Q: The target is the transcriptional regulator MraZ, with this sequence: MSIDEKGRVAVPARYRASLKEAGVADLVITKHPEGCLMIFPLPNWLPFRERIQALPAEAQGWKRMFLGFASEVSLDSAARVMVDAPLRLHAALDKGGEALLLGVGSHLELWQPVRYEAKEQALLSQPMPESIRQFSY

The starting minibinder is: MRMTRAERRADRRFLRFLRREERRTRDAEIKTALKIMILNRAFTPPPARKALRRSHRRELRALVRRLRRRR

Backbone model:
């Protein structure tokens, strides 16, 4: 998928259908520490925001990053959302082009593909965590 | 990464249950939780949805118990 030069990203049909079924048109986009973006449906954002706000004062820098850069957006008539410039810069999506959108449970992650590949390769080069080895599929 | 036919049926059945309950429920907190569960399913890769269903059933049970204690 792609992000255009103005920062618009189309939400794939499979996710659009679910948002419509839940009656949700508003999303929140914010920074992820790994250099991608998190895109929450508004109902999923609110519990996450509460957990961030409950962090102790020594986590103020993290609170500022998650909350201060949070951008509330709506799907337009073409099912696109606008990713503002500070968020695009954070995720190395400021020049437009290909983007990777992943569902990871409570939200979507938006990645620059080369950056994601690097992260995945680094992960695969590490010993498998015990919790993963024991995971029942 | 593929679900079995039986798992696809269980997935669709639970989604229909969530939609029905979300439409019928009058409690705002339960309604919001059901919307979140519908969306969590959508954002979860299909092979991981069975474990998610178990977690969501537990969470709904716990939420209903908590609301009854507040009343």
């Amino acid at each position: 998928m792609s992000i255009d030069e103005k920062g618009r990203v189309a939400v794939p049909a499979r996710y659009r259908a679910s948002l419509k079924e839940a009656g949700v048109a508003d999303l929140v986009i914010t920074k992820h520490p790994e250099g991608c973006l998190m895109i929450f449906p508004l109902p999923n954002w609110l519990p996450f925001r509460e957990r961030i706000q409950a962090l102790p004062a020594e986590a103020q820098g993290w609170k500022r990053m998650f909350l201060g850069f949070a951008s509330e957006v709506s799907l337009d008539s073409a099912a696109r959302v606008m990713v503002d410039a500070p968020l695009r810069l954070h995720a190395a999506l400021d020049k437009g082009g290909e983007a990777l959108l992943l569902g990871v449970g409570s939200h979507l992650e938006l990645w620059q593909p080369v950056r994601y590949e690097a992260k995945e390769q680094a992960l695969l080069s590490q010993p498998m965590p015990e919790s993963i080895r024991q995971f029942s599929y | 990464m593929r679900m079995t036919r039986a798992e696809r049926r269980a997935d669709r059945r639970f989604l229909r249950f969530l939609r029905r309950e979300e439409r019928r429920t009058r409690d705002a907190e339960i309604k919001t939780a059901l919307k979140i569960m519908i969306l969590n399913r959508a954002f979860t890769p299909p092979p991981a949805r069975k474990a998610l269903r178990r977690s969501h059933r537990r969470e709904l049970r716990a939420l209903v118990r908590r609301l009854r204690r507040r009343r």

A: All structures and outcomes here are computed predictions, untested by experiment.

Q: What does methionine in place of Leu39 do in the binder's second helix?

A: Predicted affinity is lower. Leu39 nestles against the target's Ser18, Leu19, Ala22 and Pro41, whereas the methionine design has no reliable placement. This largely nonpolar patch may prefer a compact, branched side chain to a long, flexible one.

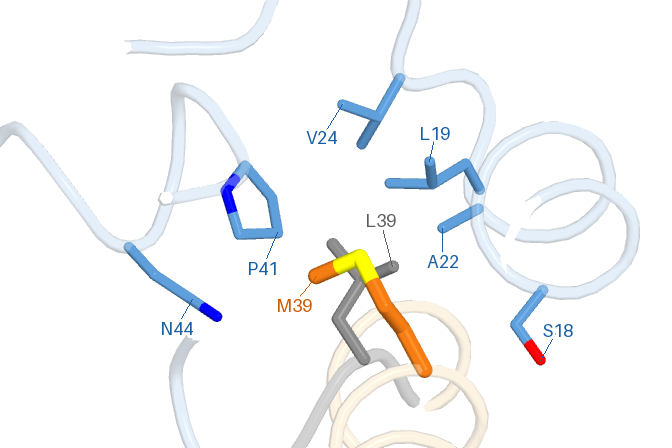
Methionine in place of Leu39, with the old side chain gray, the new one orange, and target residues including Leu19, Ala22 and Pro41 blue. Only one of the repeated predictions is pictured each time, with dashes for its possible hydrogen bonds; the text counts only contacts that most of the models share.

Q: What about alanine in place of Arg19 in the first helix, with isoleucine in place of Leu39 and alanine in place of Phe43 in the second?

A: The modelled interaction gets much weaker, and the binder's position becomes uncertain. Arg19 originally forms a salt bridge with target Glu21, while Phe43 lies against target Tyr15, Pro41, Gly105, His107 and Leu108. Alanine supplies neither charge nor ring, though the three swaps' effects cannot be separated.

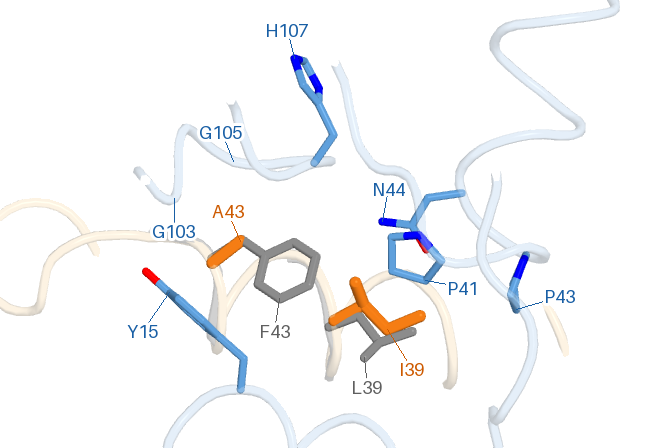
Alanine in place of Phe43 and isoleucine in place of Leu39, overlaid on the earlier pose near target Tyr15, Pro41 and His107.

Q: And methionine in place of Thr32, earlier in the second helix?

A: Predicted affinity is about the same, so the starting design remains the current lead. Methionine reaches target Pro43, where threonine has no lasting contact, and binder Lys35 gains a hydrogen bond to the backbone of target Ala22. Binder Ile36 loses contact with target Asn44, perhaps offsetting those gains.

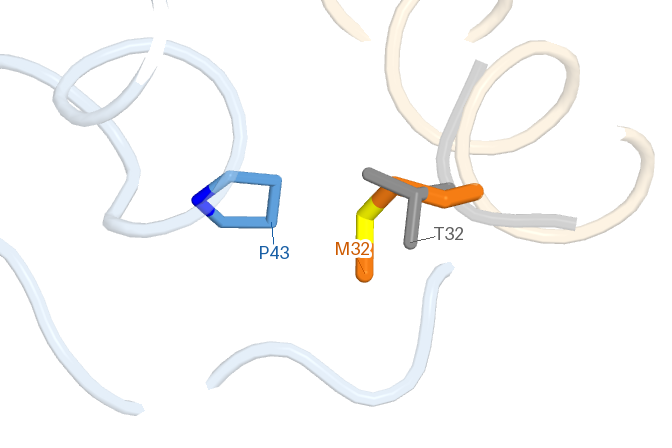
Methionine in place of Thr32, beside target Pro43.

Q: How does tyrosine in place of Asn40 fare on that helix?

A: Predicted affinity is far lower. Asn40 hydrogen-bonds to target Asn44, and with tyrosine no dependable binding arrangement emerges. The bulky ring probably cannot reproduce the small amide's close polar pairing.

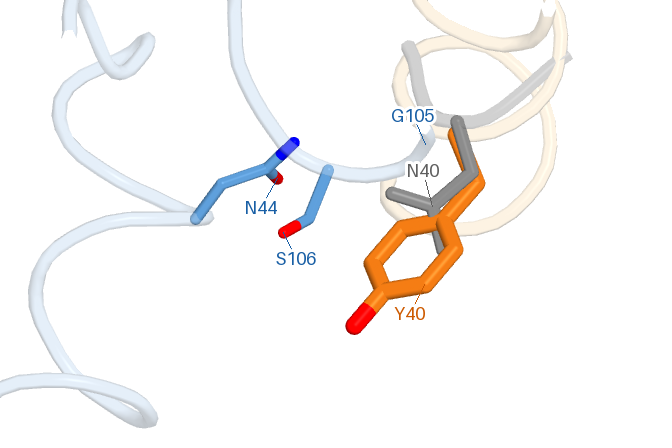
Tyrosine in place of Asn40, near target Asn44, Gly105 and Ser106.

Q: Suppose the same helix takes tyrosine in place of Ile36, lysine in place of Leu39 and valine in place of Ala42?

A: The modelled interaction is much weaker, with no trustworthy pose. In the current lead, Ile36 rests on target Pro43 and Asn44, while Ala42 only grazes target Tyr15 and Ser18. Putting a charge into Leu39's nonpolar patch is a plausible cost, but no swap is isolated here.

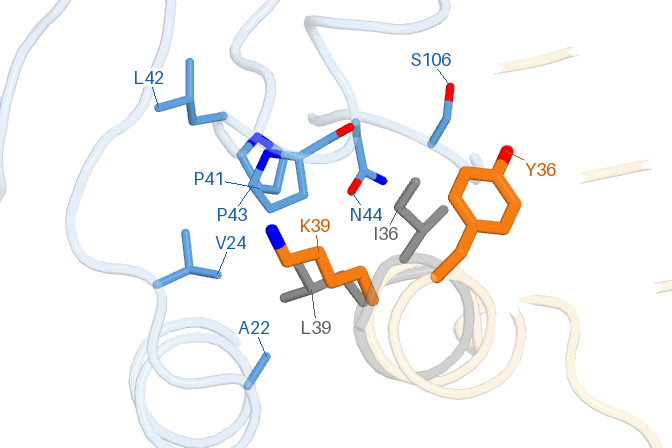
Lysine in place of Leu39 and tyrosine in place of Ile36, overlaid on the earlier pose near target Ala22, Pro41 and Pro43.

Q: What comes of asparagine in place of Leu39, phenylalanine in place of Ala42 and asparagine in place of Phe43?

A: This design has far lower predicted affinity and cannot be placed reliably. The binder's two most extensively packed side chains become small and polar, and a ring at neighbouring position 42 apparently does not compensate.

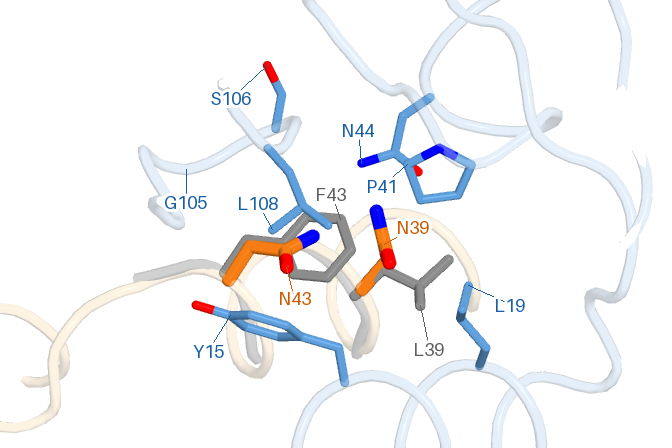
Asparagine in place of both Phe43 and Leu39, overlaid on the earlier pose near target Tyr15, Leu19 and Pro41.

Q: And leucine in place of Phe43, alone?

A: The modelled interaction gets much weaker, leaving the pose unresolved. Besides its side-chain contacts, Phe43 makes backbone hydrogen bonds with the backbone of target Val104 and Gly105. Leucine is hydrophobic too, so the ring's size and flat shape seem to matter, possibly by holding those backbones together.

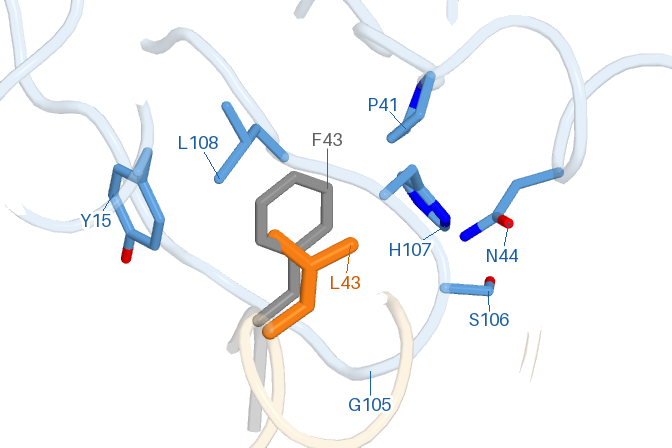
Leucine in place of Phe43, among target Tyr15, Pro41, His107 and Leu108.

Q: In the first helix, what does leucine in place of Glu22 do?

A: Predicted affinity is much higher, and this design becomes the current lead. Glutamate has no stable partner on the target, but leucine settles against target Ala22. Binder Leu39 also gains target Val24, and Phe43 gains target Gly103 and Ser106. Trading a charge for nonpolar surface may seat both helices more snugly.

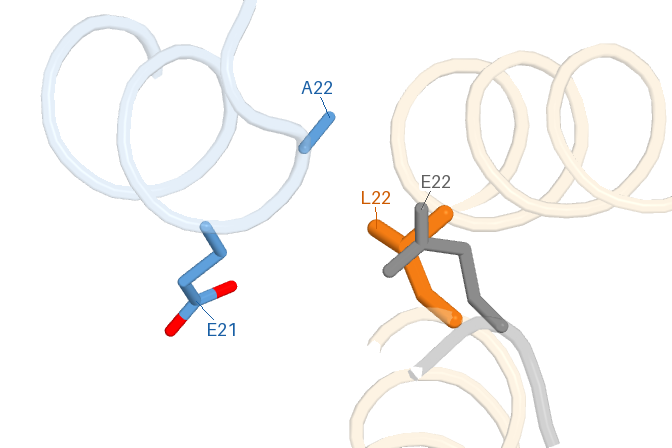
Leucine in place of Glu22, beside target Glu21 and Ala22.

Q: With Leu22 carried forward, what about glutamate in place of Ile38 in the second helix?

A: The modelled interaction gets far weaker. Ile38 only brushes target Ser18, Glu21 and Ala22, but glutamate brings a negative charge close to Glu21. Repulsion could explain why binder Leu22, Leu39 and Phe43 lose target Ala22, Val24 and Gly103, respectively.

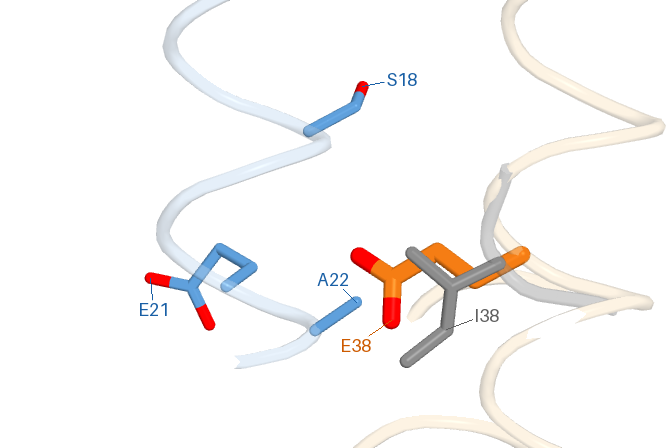
Glutamate in place of Ile38, near target Ser18, Glu21 and Ala22.

Q: How does asparagine in place of Ile36 compare?

A: Its predicted affinity is much lower. Isoleucine covers target Pro43 and Asn44, while asparagine hardly reaches Pro43, whose ring presumably favors a nonpolar partner. The contacts with target Ala22, Val24 and Gly103 lost in the previous design disappear again, although binder Ile38 now meets target Glu21 and binder Pro45 meets Gly103.

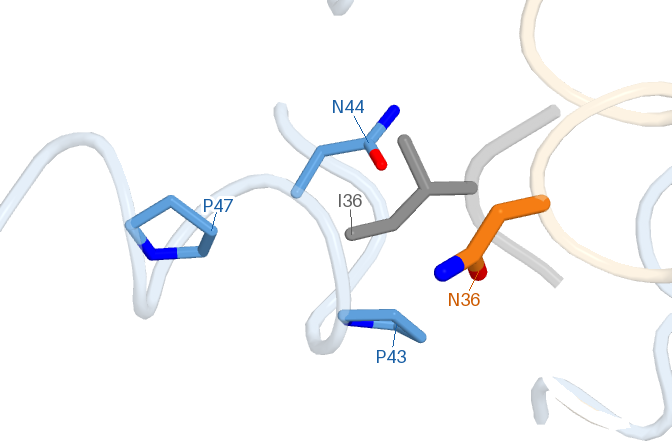
Asparagine in place of Ile36, beside target Pro43, Asn44 and Pro47.

Q: And valine in place of Leu15 in the first helix?

A: The modelled interaction is essentially unchanged, and the swap is not kept. Leu15 only skims target Glu21, so the shorter valine seems to give up little by losing touch. Binder Phe43 also loses target Gly103, without evident cost.

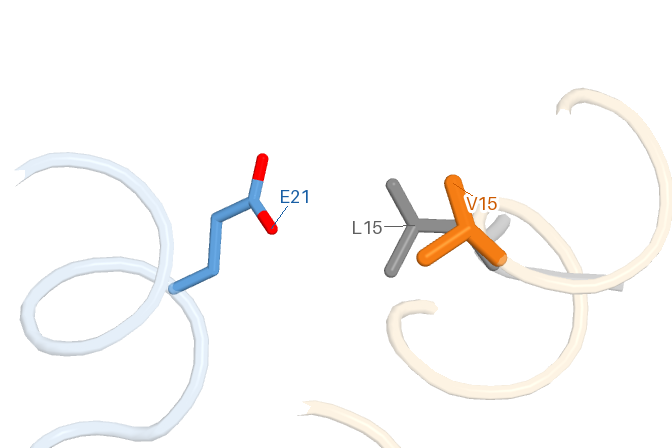
Valine in place of Leu15, near target Glu21.

Q: What happens with glutamine in place of Ile38?

A: Predicted affinity is lower. Glutamine lightly touches target Glu21 and Ala22, while binder Leu22, Leu39 and Phe43 lose the same contacts as with glutamate. The milder setback suggests that polarity here is costly and a negative charge adds to the cost.

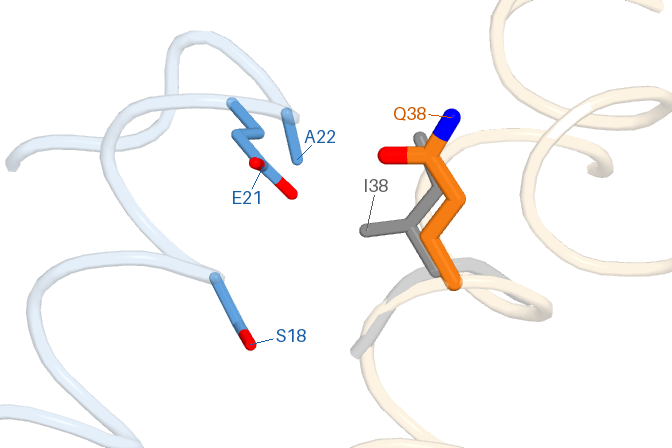
Glutamine in place of Ile38, near target Ser18, Glu21 and Ala22.

Q: What about leucine in place of Arg19, isoleucine in place of Leu39 and, in the third helix, alanine in place of Arg57?

A: Predicted affinity holds about level, so the current lead stays. Binder Leu19 leans on target Glu21 as arginine does, and position 57 has no regular contact either way. Ile39 keeps target Leu19, Ala22, Val24 and Pro41 but loses Ser18, while binder Phe43 loses target Gly103 and Ser106. Isoleucine thus appears tolerable at 39, at least in this combination.

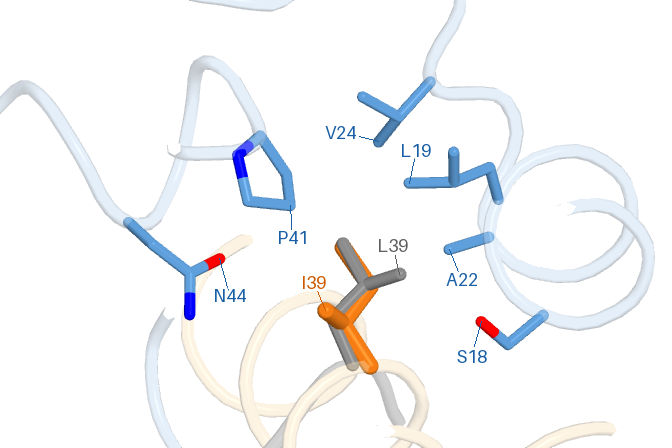
Isoleucine in place of Leu39, among target Leu19, Ala22, Val24 and Pro41.

Q: And tyrosine in place of the binder's Leu22?

A: That makes the modelled interaction much weaker. Tyrosine fails to keep leucine's contact with target Ala22, and binder Ile36, Leu39 and Phe43 lose target Asn44, Val24 and Gly103, respectively. The ring may be too large or rigid for this spot.

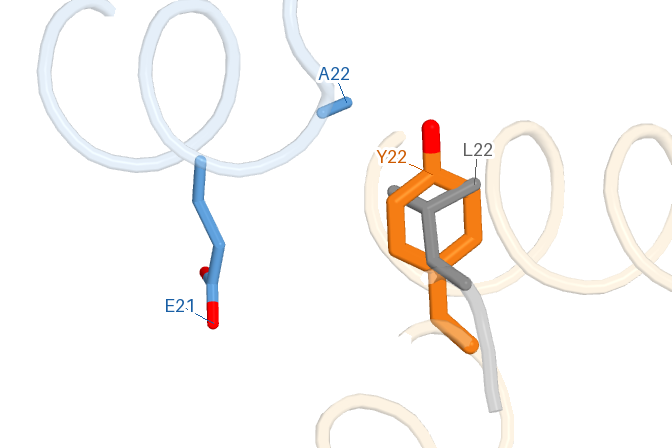
Tyrosine in place of Leu22, beside target Glu21 and Ala22.

Q: How does a design fare with histidine in place of Arg19, valine in place of Ile38 and serine in place of Phe43?

A: Predicted affinity is far lower, and no convincing pose emerges. Serine cannot fill the ring's space between target Tyr15 and the loop around Gly105. That fits the result for leucine at 43, though the two swaps near target Glu21 may contribute.

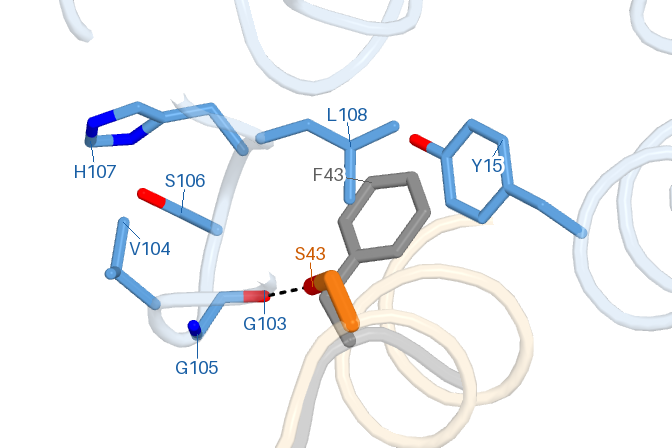
Serine in place of Phe43, among target Tyr15, Gly105, His107 and Leu108.

Q: At the binder's N-terminus, what does serine in place of Met1 do?

A: The modelled interaction stays about as strong, and Met1 is retained. Methionine lies against target Tyr137, whereas serine finds no steady partner, and binder Phe43 loses target Gly103. Both contacts look dispensable.

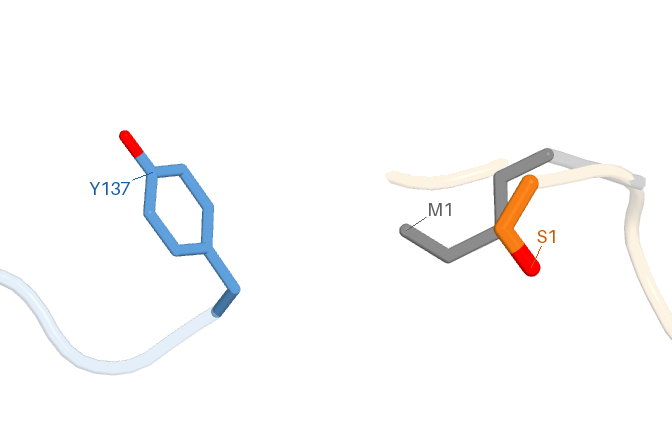
Serine in place of Met1, near target Tyr137.

Q: What about histidine in place of Leu15?

A: Predicted affinity is higher, making this the current lead. Histidine hydrogen-bonds to target Glu21, which leucine only skims and valine misses. Giving that carboxylate a polar partner probably explains the gain, which comes even as binder Phe43 loses target Gly103.

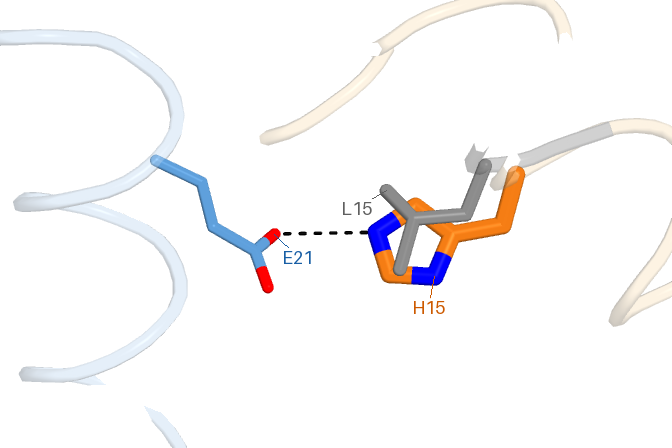
Histidine in place of Leu15, beside target Glu21.

Q: On that design, what follows from leucine in place of Arg19, methionine in place of Thr32 and glutamine in place of Lys35?

A: The modelled interaction gets stronger, and all three swaps are kept. Binder Leu19 stays against target Glu21 without arginine's salt bridge, and Met32 reaches target Pro43. Where Lys35 simply rests on target Ala22, glutamine hydrogen-bonds to its backbone and contacts target Val24 and Pro43. Binder Ile38 gains target Ala22, and Phe43 regains target Gly103. Broader packing may be responsible, but no single swap can take the credit.

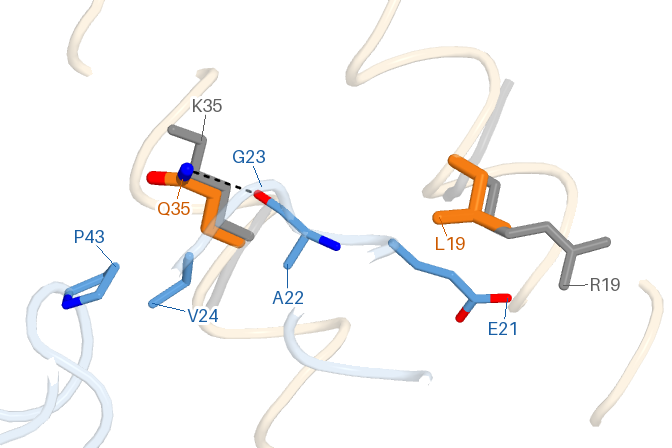
Glutamine in place of Lys35 and leucine in place of Arg19, near target Glu21, Ala22, Val24 and Pro43.

Q: Which design is best overall?

A: That last one, with much higher predicted affinity than the start. It carries His15, Leu19, Leu22, Met32 and Gln35, and its sequence is: MRMTRAERRADRRFHRFLLRELRRTRDAEIKMALQIMILNRAFTPPPARKALRRSHRRELRALVRRLRRRR

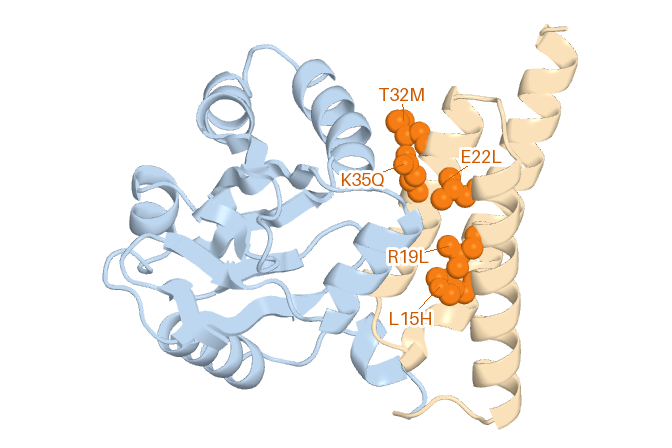
The final complex, with the target pale blue, the binder pale orange and side chains that differ from the start as orange spheres.

Q: What does MraZ want from a binder?

A: The predictions favor a mostly hydrophobic face on the second helix. Its core is an aromatic Phe43 between target Tyr15 and the Gly105 loop, and a branched aliphatic residue at 39 against target Leu19, Ala22, Val24 and Pro41. Nonpolar Ile36 covers target Pro43, nonpolar Ile38 borders target Ala22, and the small amide of Asn40 pairs with target Asn44.

Around that core, they favor leucine at 22 against target Ala22 and a hydrogen-bonding histidine at 15 for target Glu21. Binder Leu19, Met32 and Gln35 help as a group, while Met1 and the Arg19 salt bridge appear optional.

They argue against smaller residues at binder position 43, methionine at 39, tyrosine at 22 or 40, and polar residues at 36 or 38, especially a negative charge beside the target's Glu21.